A nanobody against an actinomycete thioredoxin

Our target was thioredoxin from Actinomycetota, a member of a family of small redox proteins.

Target sequence: MIELDAGTFEAAISDGPLLVDFWAPWCRPCKALEPILAELEATVPVAKLNVDDHPGLAARFDVLSIPTVTLFANGEPVSSLLGIRPKAHFTDWLTEVLPAAQVDADS

We began with this nanobody: QVQLQESGGGLVQPGGSLRLSCAASGSDFTLVKMGWYRQDPGKGRELVALILSGGSTDYAGSVKGRFTISRDNAKNTVYLEMSSLKPEDTAVYYCNAAAAIDEYQVRPFWGQGTQVTVSS

Structure prediction before any mutation:
């Protein structure tokens, strides 16, 4: 799972779909979410952005609480989930939003 | 909602000391984290120091050994004691707090900022 910074963020979101986890190391629900996101990496790339190190990026994408997981595609935010959720909630969410965000090999 | 009021900024000579204060009001939420960030014009905001509700602290490498963060839980106030100040410490300093609004998420709040200028 890649850790993004101000220099790498724009390139990372410009390609195909990417989940970005907006988090902080002291945030207990953020840390509890990490193993769930690791499992989701089999379906879609996942990266992290530390909001303490990059508060401007968090503000730009309207991150009003953490954890927030935002799906990006082609440089733009597609959809977000707020707070820790069970894995099934993330997989249901991705089933709804990922087809519009992804160029898929099974087309 | 949590409201943050900074004070204590100003002009100081290199090698001098300054104490920043930030009082939180407007809610009974437990503030799980309070901290200080700083920003030069045209640059990103960076973490200076943070303190968790349990007392654990963390510092940016550039200020470690010179700055001390502390909090007074009775006053919901965080302090930054700055010593051995350098021109590189010149920035707007922002108070930050994070509240656990429920068991699923944490919400950050920001102050308006206070200017610290270190120059001869």
């Amino acid at each position: 799972m890649i850790e993004l910074d101000a220099g790498t963020f724009e390139a990372a979101i410009s390609d195909g779909p990417l989940l970005v986890d907006f988090w902080a190391p002291w945030c207990r629900p953020c840390k509890a979410l990490e193993p769930i996101l690791a499992e989701l990496e089999a379906t879609v790339p996942v990266a992290k952005l530390n909001v303490d190190d990059h508060p401007g990026l968090a503000a730009r994408f309207d991150v009003l609480s953490i954890p927030t997981v935002t799906l990006f595609a082609n440089g733009e935010p597609v959809s977000s989930l707020l707070g820790i959720r069970p894995k099934a909630h993330f997989t249901d969410w991705l089933t709804e939003v990922l087809p519009a965000a992804q160029v898929d090999a099974d087309s | 909602q949590v409201q943050l009021q900074e004070s204590g900024g100003g002009l100081v000579q290199p090698g001098g000391s300054l104490r920043l204060s930030c009082a939180a009001s407007g809610s009974d939420f437990t503030l799980v984290k309070m901290g200080w960030y700083r920003q030069d014009p045209g640059k990103g905001r960076e973490l200076v120091a943070l303190i968790l509700s349990g007392g654990s602290t963390d510092y940016a490498g550039s200020v470690k050994g010179r700055f001390t963060i502390s909090r007074d839980n009775a006053k919901n106030t965080v302090y930054l004691e700055m010593s051995s100040l350098k021109p590189e410490d010149t920035a707007v300093y922002y108070c930050n707090a994070a509240a656990a609004i429920d068991e699923y998420q944490v919400r950050p709040f920001w102050g308006q900022g206070t200017q610290v200028t270190v120059s001869s």

The site was mostly loops, taking in Trp26 and Cys27, Val51 and Asp52, Val63 through Pro67, and Gly83 and Ile84. Helices contributed Pro29 and Pro55, and a strand supplied Leu82. Numbering runs sequentially along each chain, without an antibody scheme. Every structure and binding outcome here came from a model, and none was measured.

Each design carried replacements in the nanobody and was compared with the current lead, initially the starting sequence.

1. In the variant with Lys33→Phe in CDR1 and Gln105→Thr in CDR3, predicted recognition of the target was far poorer. Lys33 had lain against the target's Trp26 and formed a salt bridge with its Asp52, while Gln105 had hydrogen-bonded to Ser65. Phenylalanine cannot pair charges, which may have mattered, but the model could not place this variant reliably.

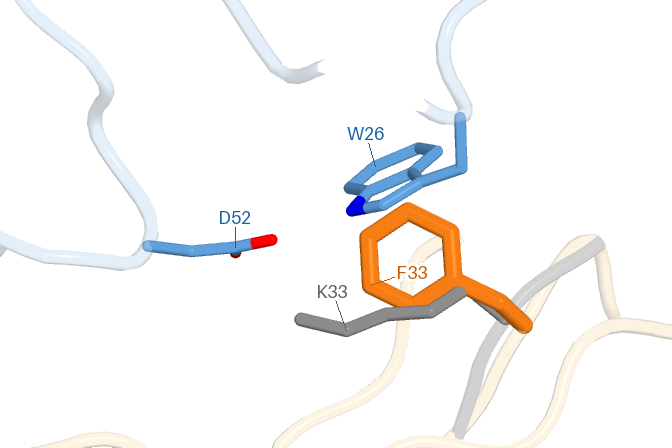
Lys33→Phe, laid onto the earlier design's pose near the target's Trp26 and Asp52, with the old side chain gray, the new one orange and target residues blue. The close-ups each come from a single predicted structure, whose polar contacts are dashed; the description keeps to bonds found in a majority of the models.

2. With Val106→Ile and Pro108→Leu, both in CDR3, the modelled grip on the target tightened greatly. Ile106 kept valine's backbone hydrogen bond to the target's Ile66 and its packing on Trp26 and Pro29, and also reached Cys27. Pro108 had only grazed Leu64 and Ser65, whereas Leu108 nestled against Leu64 and Ile66 and made a backbone hydrogen bond with Leu64. Leucine has the backbone NH that proline lacks, so better backbone pairing and fuller hydrophobic contact plausibly both helped. Gln105 stopped packing on Ser65 but kept its hydrogen bond. This became the current lead.

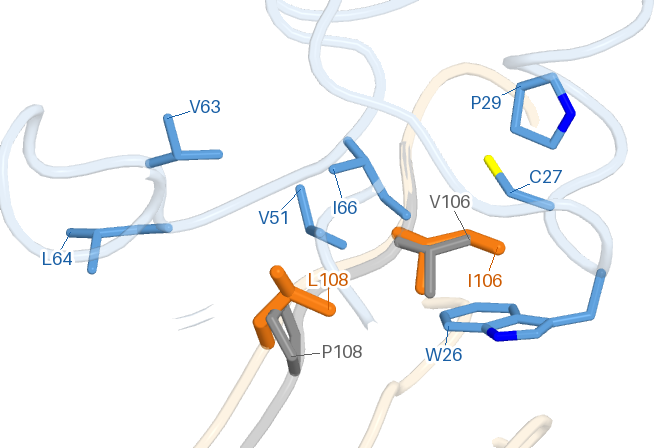
Val106→Ile and Pro108→Leu, with the target's Trp26, Cys27, Pro29, Leu64 and Ile66.

3. Next came Val32→Phe in CDR1 and Arg107→Val in CDR3. Predicted binding was sharply diminished. Val32 had rested on the target's Trp26, but Phe32 found no stable contact, perhaps because its ring was too large for the space. Position 107 only brushed Leu64 and Ser65, before and after. We kept the current lead.

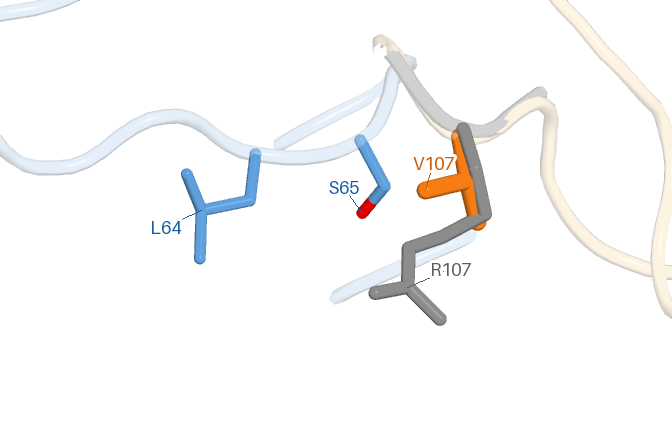
Arg107→Val, beside the target's Leu64 and Ser65.

4. Modelling suggested that, upon Ala98→Trp and Leu108→Phe in CDR3, the binder lost much of its affinity. Trp98 extended alanine's contact with the target's Trp26 to Val51, Ser65 and Ile66. Phe108 still held Leu64 but let go of Ile66. In the framework, Tyr37 lost its hydrogen bond to the target's Asp52, and Trp110 left Pro55. The added bulk may have pushed the partners out of position.

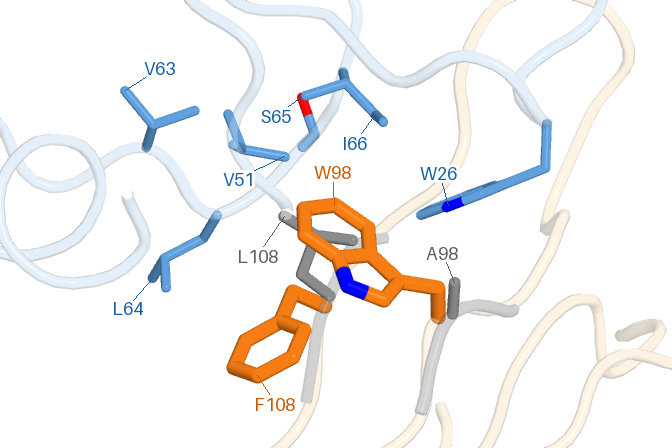
Ala98→Trp and Leu108→Phe, among the target's Trp26, Val51, Leu64, Ser65 and Ile66.

5. In the CDR3 variant with Tyr104→Phe and Gln105→Tyr, predicted recognition was essentially intact. Phe104 preserved both the packing and the backbone hydrogen bond with the target's Ile84, suggesting that the tyrosine hydroxyl was dispensable. Tyr105 traded the hydrogen bond to Ser65 for packing against Ser65 and Leu82. With no clear gain, neither replacement was carried forward.

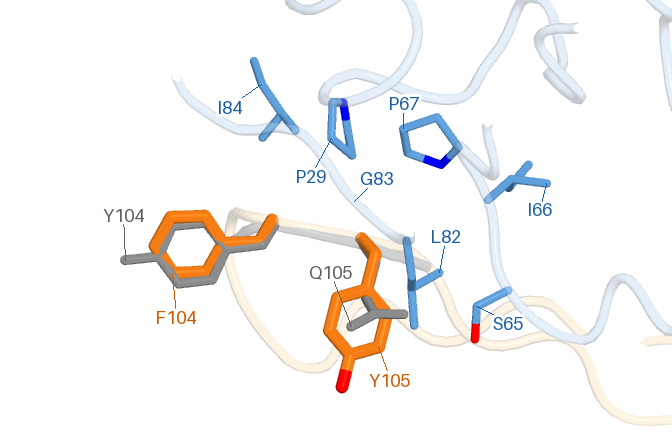
Tyr104→Phe and Gln105→Tyr, near the target's Ser65, Leu82 and Ile84.

6. With Val32→Leu in CDR1 and Arg107→Lys in CDR3, the computed grip loosened greatly. Like phenylalanine earlier, Leu32 failed to keep valine's contact with the target's Trp26, and neighbouring Lys33 lost its salt bridge to Asp52. Lys107 stayed as peripheral as arginine had been. Position 32 seemed to have little spare room, though both tests of it had also altered 107.

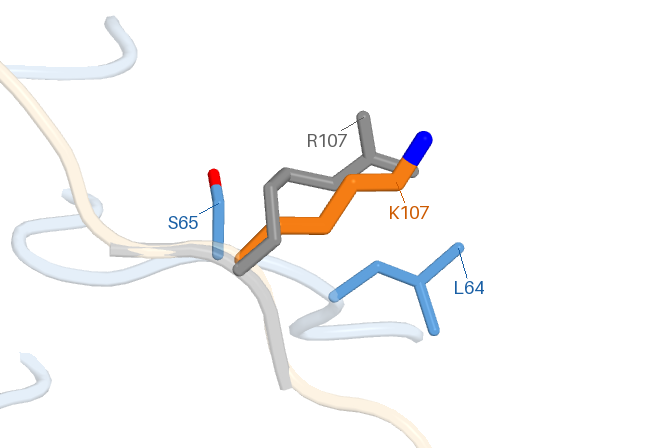
Arg107→Lys, beside the target's Leu64 and Ser65.

7. Here we examined Lys33→Trp in CDR1 with Ile106→His in CDR3. Binding was predicted to be strongly diminished, and no dependable complex emerged. The pair removed the charge facing the target's Asp52 and put a polar ring where isoleucine had covered Trp26, Cys27 and Pro29. Either could have been costly.

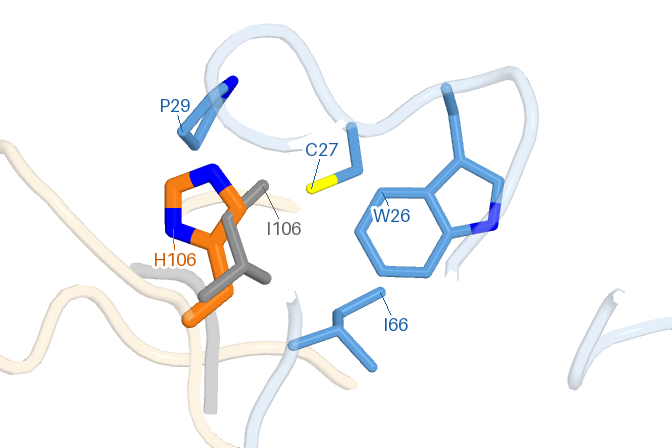
Ile106→His, with the target's Trp26, Cys27, Pro29 and Ile66.

8. Upon Leu52→Asp in CDR2 and Gln105→His in CDR3, modelling suggested a large loss of affinity. The binder's Leu52 had leaned on the target's Trp26, but aspartate made no lasting contact, as one might expect of a short, charged side chain facing an aromatic surface. His105 gave up the hydrogen bond to Ser65 and lay against Ser65 and Gly83. The current lead stayed.

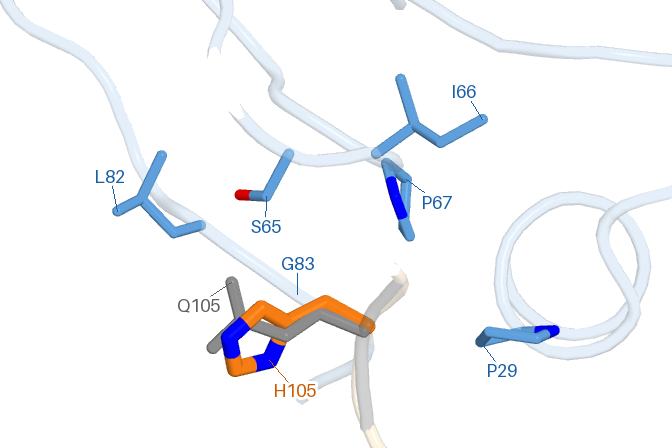
Gln105→His, near the target's Ser65, Leu82 and Gly83.

9. In the variant carrying Ile106→Trp and Leu108→Val in CDR3, modelled recognition was much poorer. Trp106 kept isoleucine's contacts and added the target's Arg28. Val108 kept its backbone bond to Leu64 but packed only on Ile66. Elsewhere, the binder's Val32 came off Trp26 and its Trp110 came off Pro55, so the reshaped loop may have shifted the whole nanobody.

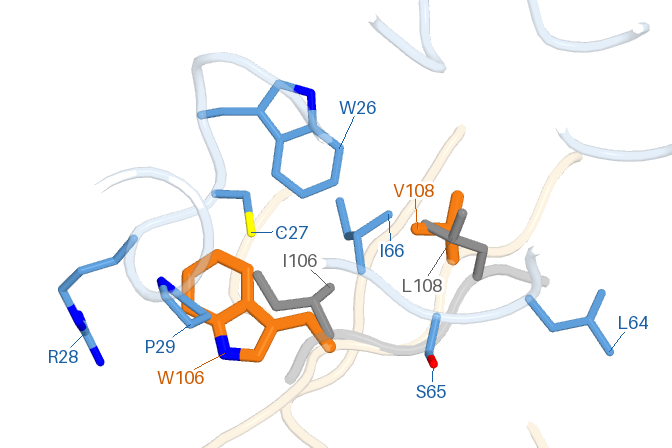
Ile106→Trp and Leu108→Val, with the target's Trp26, Cys27, Arg28, Pro29, Leu64 and Ile66.

10. With Leu52→His in CDR2 and Leu108→Met in CDR3, the predicted grip loosened considerably. His52 still met the target's Trp26. Met108 kept the backbone bond to Leu64 and spread over Val51, Val63, Leu64 and Ser65, but no longer packed on Ile66. That loss or histidine's polarity may have contributed, although the contacts alone did not explain so large a drop.

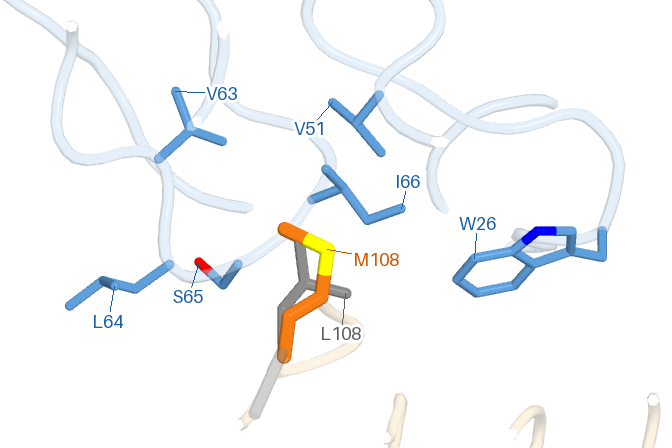
Leu108→Met, among the target's Val51, Val63, Leu64, Ser65 and Ile66.

11. We then examined Ala98→Gly and Gln105→Met, both in CDR3. Predicted binding was enhanced. Lacking alanine's methyl group, Gly98 hardly reached the target's Trp26. Met105 exchanged glutamine's hydrogen bond to Ser65 for packing along Ser65, Leu82 and Gly83. A flexible, nonpolar chain may have suited that surface, or glycine may have let the loop settle; we could not separate the two. Both went into the new current lead.

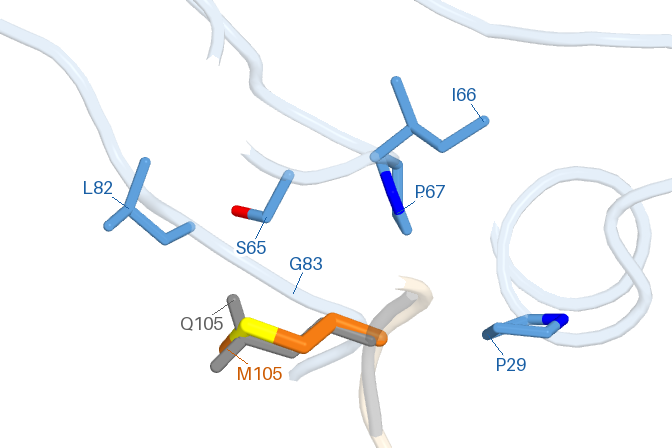
Gln105→Met, near the target's Ser65, Leu82 and Gly83.

12. Modelling suggested that, upon Ile106→Tyr and Leu108→Ala in CDR3, much affinity was lost. Tyr106 touched the same target residues as isoleucine. Ala108 retained the backbone bond to Leu64 but was apparently too short to pack on Leu64 or Ile66. The binder's Val32 also left Trp26, as it had when tryptophan occupied 106, hinting that a large ring there disturbed CDR1's fit.

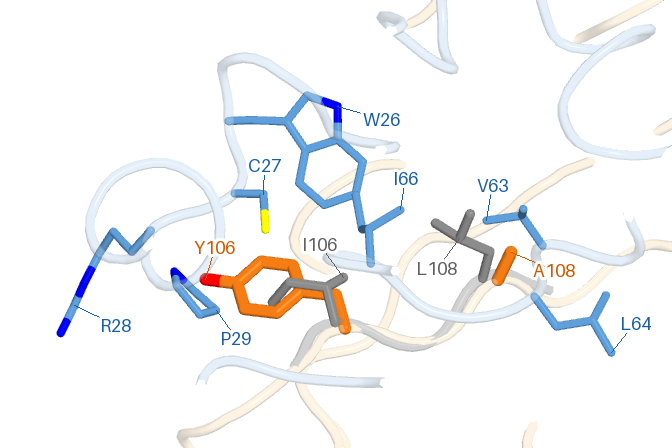
Ile106→Tyr and Leu108→Ala, with the target's Trp26, Cys27, Pro29, Leu64 and Ile66.

13. In the variant with Lys33→Arg in CDR1 and Leu108→Gly in CDR3, computed recognition was far poorer. Arg33 reproduced lysine's packing on the target's Trp26 and its salt bridge with Asp52. Gly108 kept only the backbone bond to Leu64. The missing leucine side chain was therefore the likelier cause, though arginine was never tested alone.

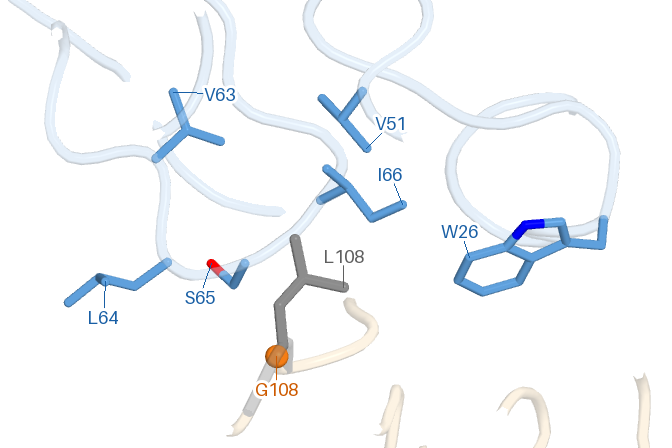
Leu108→Gly, near the target's Leu64, Ser65 and Ile66.

14. With Gly98→Leu and Ile106→Gln in CDR3, the grip was predicted to loosen drastically, and the model settled on no trustworthy arrangement. Leucine added bulk where glycine had just skimmed the target's Trp26, and glutamine brought a polar amide to the hydrophobic patch that isoleucine had covered. Crowding and poorer packing were both plausible causes.

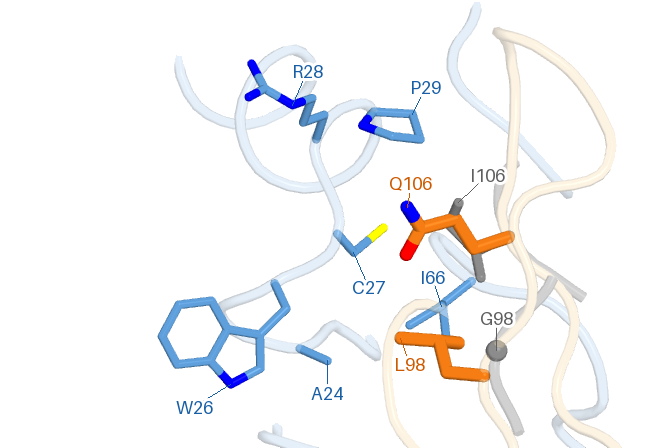
Gly98→Leu and Ile106→Gln, around the target's Trp26, Cys27, Pro29 and Ile66.

15. Here the replacements were Lys33→Met in CDR1 and Gly98→Met in CDR3. Modelled binding was greatly diminished, with no reliable placement on the target. Methionine resembles lysine in shape but has no charge to offer the target's Asp52. At 98, it again put a long side chain where only alanine and glycine had fared well.

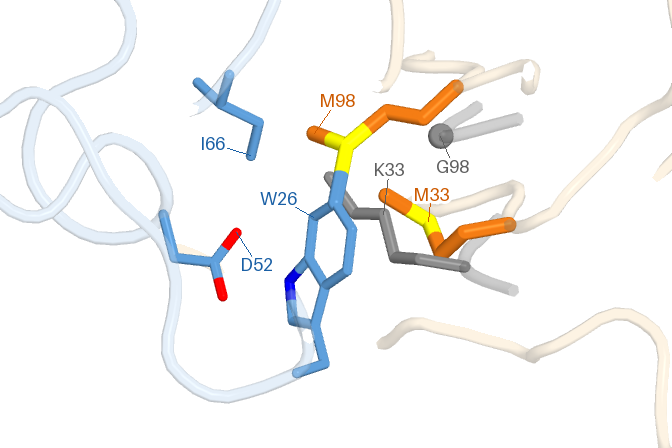
Lys33→Met and Gly98→Met, near the target's Trp26, Asp52 and Ile66.

16. Upon Ile106→Leu and Leu108→Ser in CDR3, modelling suggested that affinity fell steeply, and the complex was too uncertain to read. Leucine kept the hydrophobicity at 106 but moved the branch point that faced the target's Trp26, Cys27 and Pro29. Small, polar serine seemed a poor substitute for leucine against Leu64 and Ile66. The current lead remained.

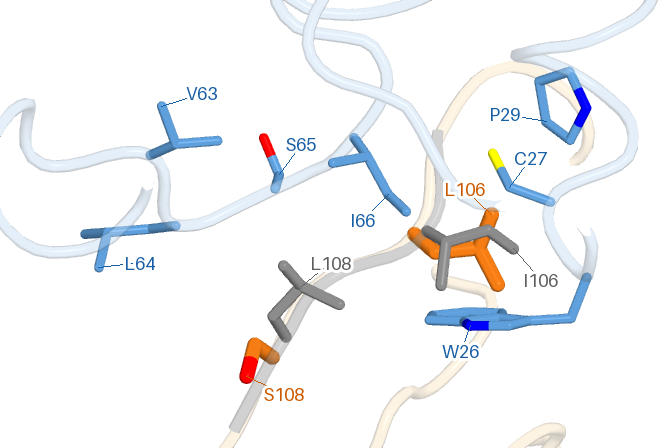
Ile106→Leu and Leu108→Ser, with the target's Trp26, Cys27, Pro29, Leu64 and Ile66.

17. In the variant with Lys33→Trp in CDR1 and Tyr104→Leu in CDR3, predicted recognition was much poorer. Tyr104 had held the target's Ile84 through packing and a backbone bond, but without a credible complex we could not see whether leucine did likewise. Every design with an uncharged residue at 33 had ended this way, which cast suspicion on the loss of the salt bridge.

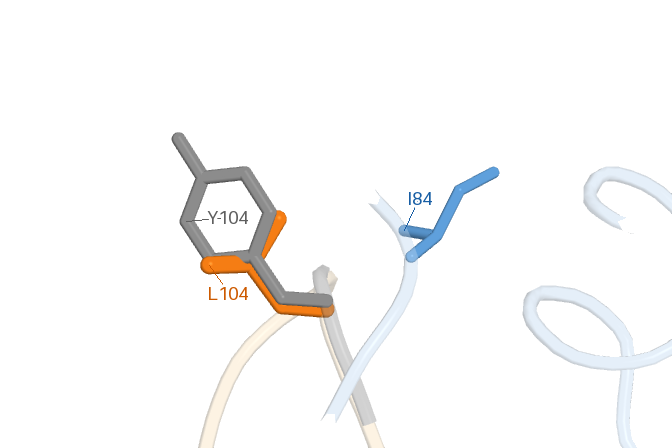
Tyr104→Leu, beside the target's Ile84.

The best design overall was design 11, carrying Ala98→Gly, Gln105→Met, Val106→Ile and Pro108→Leu. It was predicted to bind far better than the starting nanobody, with a confidently modelled interface.

Final sequence: QVQLQESGGGLVQPGGSLRLSCAASGSDFTLVKMGWYRQDPGKGRELVALILSGGSTDYAGSVKGRFTISRDNAKNTVYLEMSSLKPEDTAVYYCNAGAAIDEYMIRLFWGQGTQVTVSS

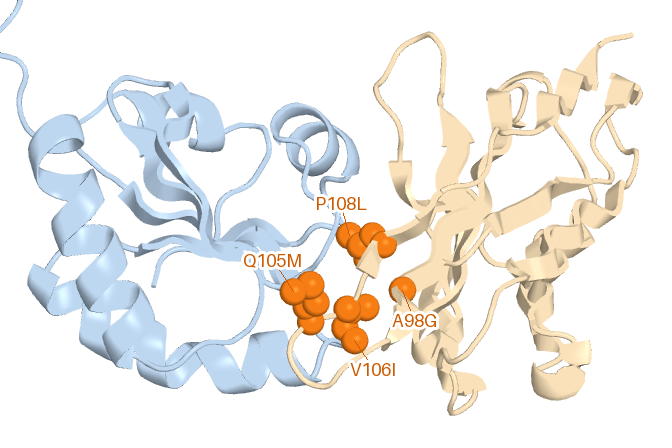
The whole final complex, with the target pale blue, the binder pale orange and the side chains that differ from the start as orange spheres.

So what did this target want? Since replacements always came in pairs, each preference is an inference. The predictions favored a CDR3 whose backbone paired with the target's Ile84, Ile66 and Leu64, through binder positions 104, 106 and 108. They favored an aromatic ring at 104, flexible methionine at 105, isoleucine at 106 against Trp26, Cys27 and Pro29, and leucine at 108 against both Leu64 and Ile66.

Around the target's Trp26, they favored compact Val32, hydrophobic Leu52 and a very small residue at 98. The target's Asp52 was best met by positively charged Lys33 and framework Tyr37, with the binder's Trp110 resting on Pro55.

The predictions argued against removing the charge at 33, enlarging 32, adding bulk at 98, putting polar residues at 52 or 106 or large rings at 106, and shrinking or otherwise reshaping Leu108. Touching more of the target was no guarantee of better predicted binding, especially when contacts elsewhere were lost.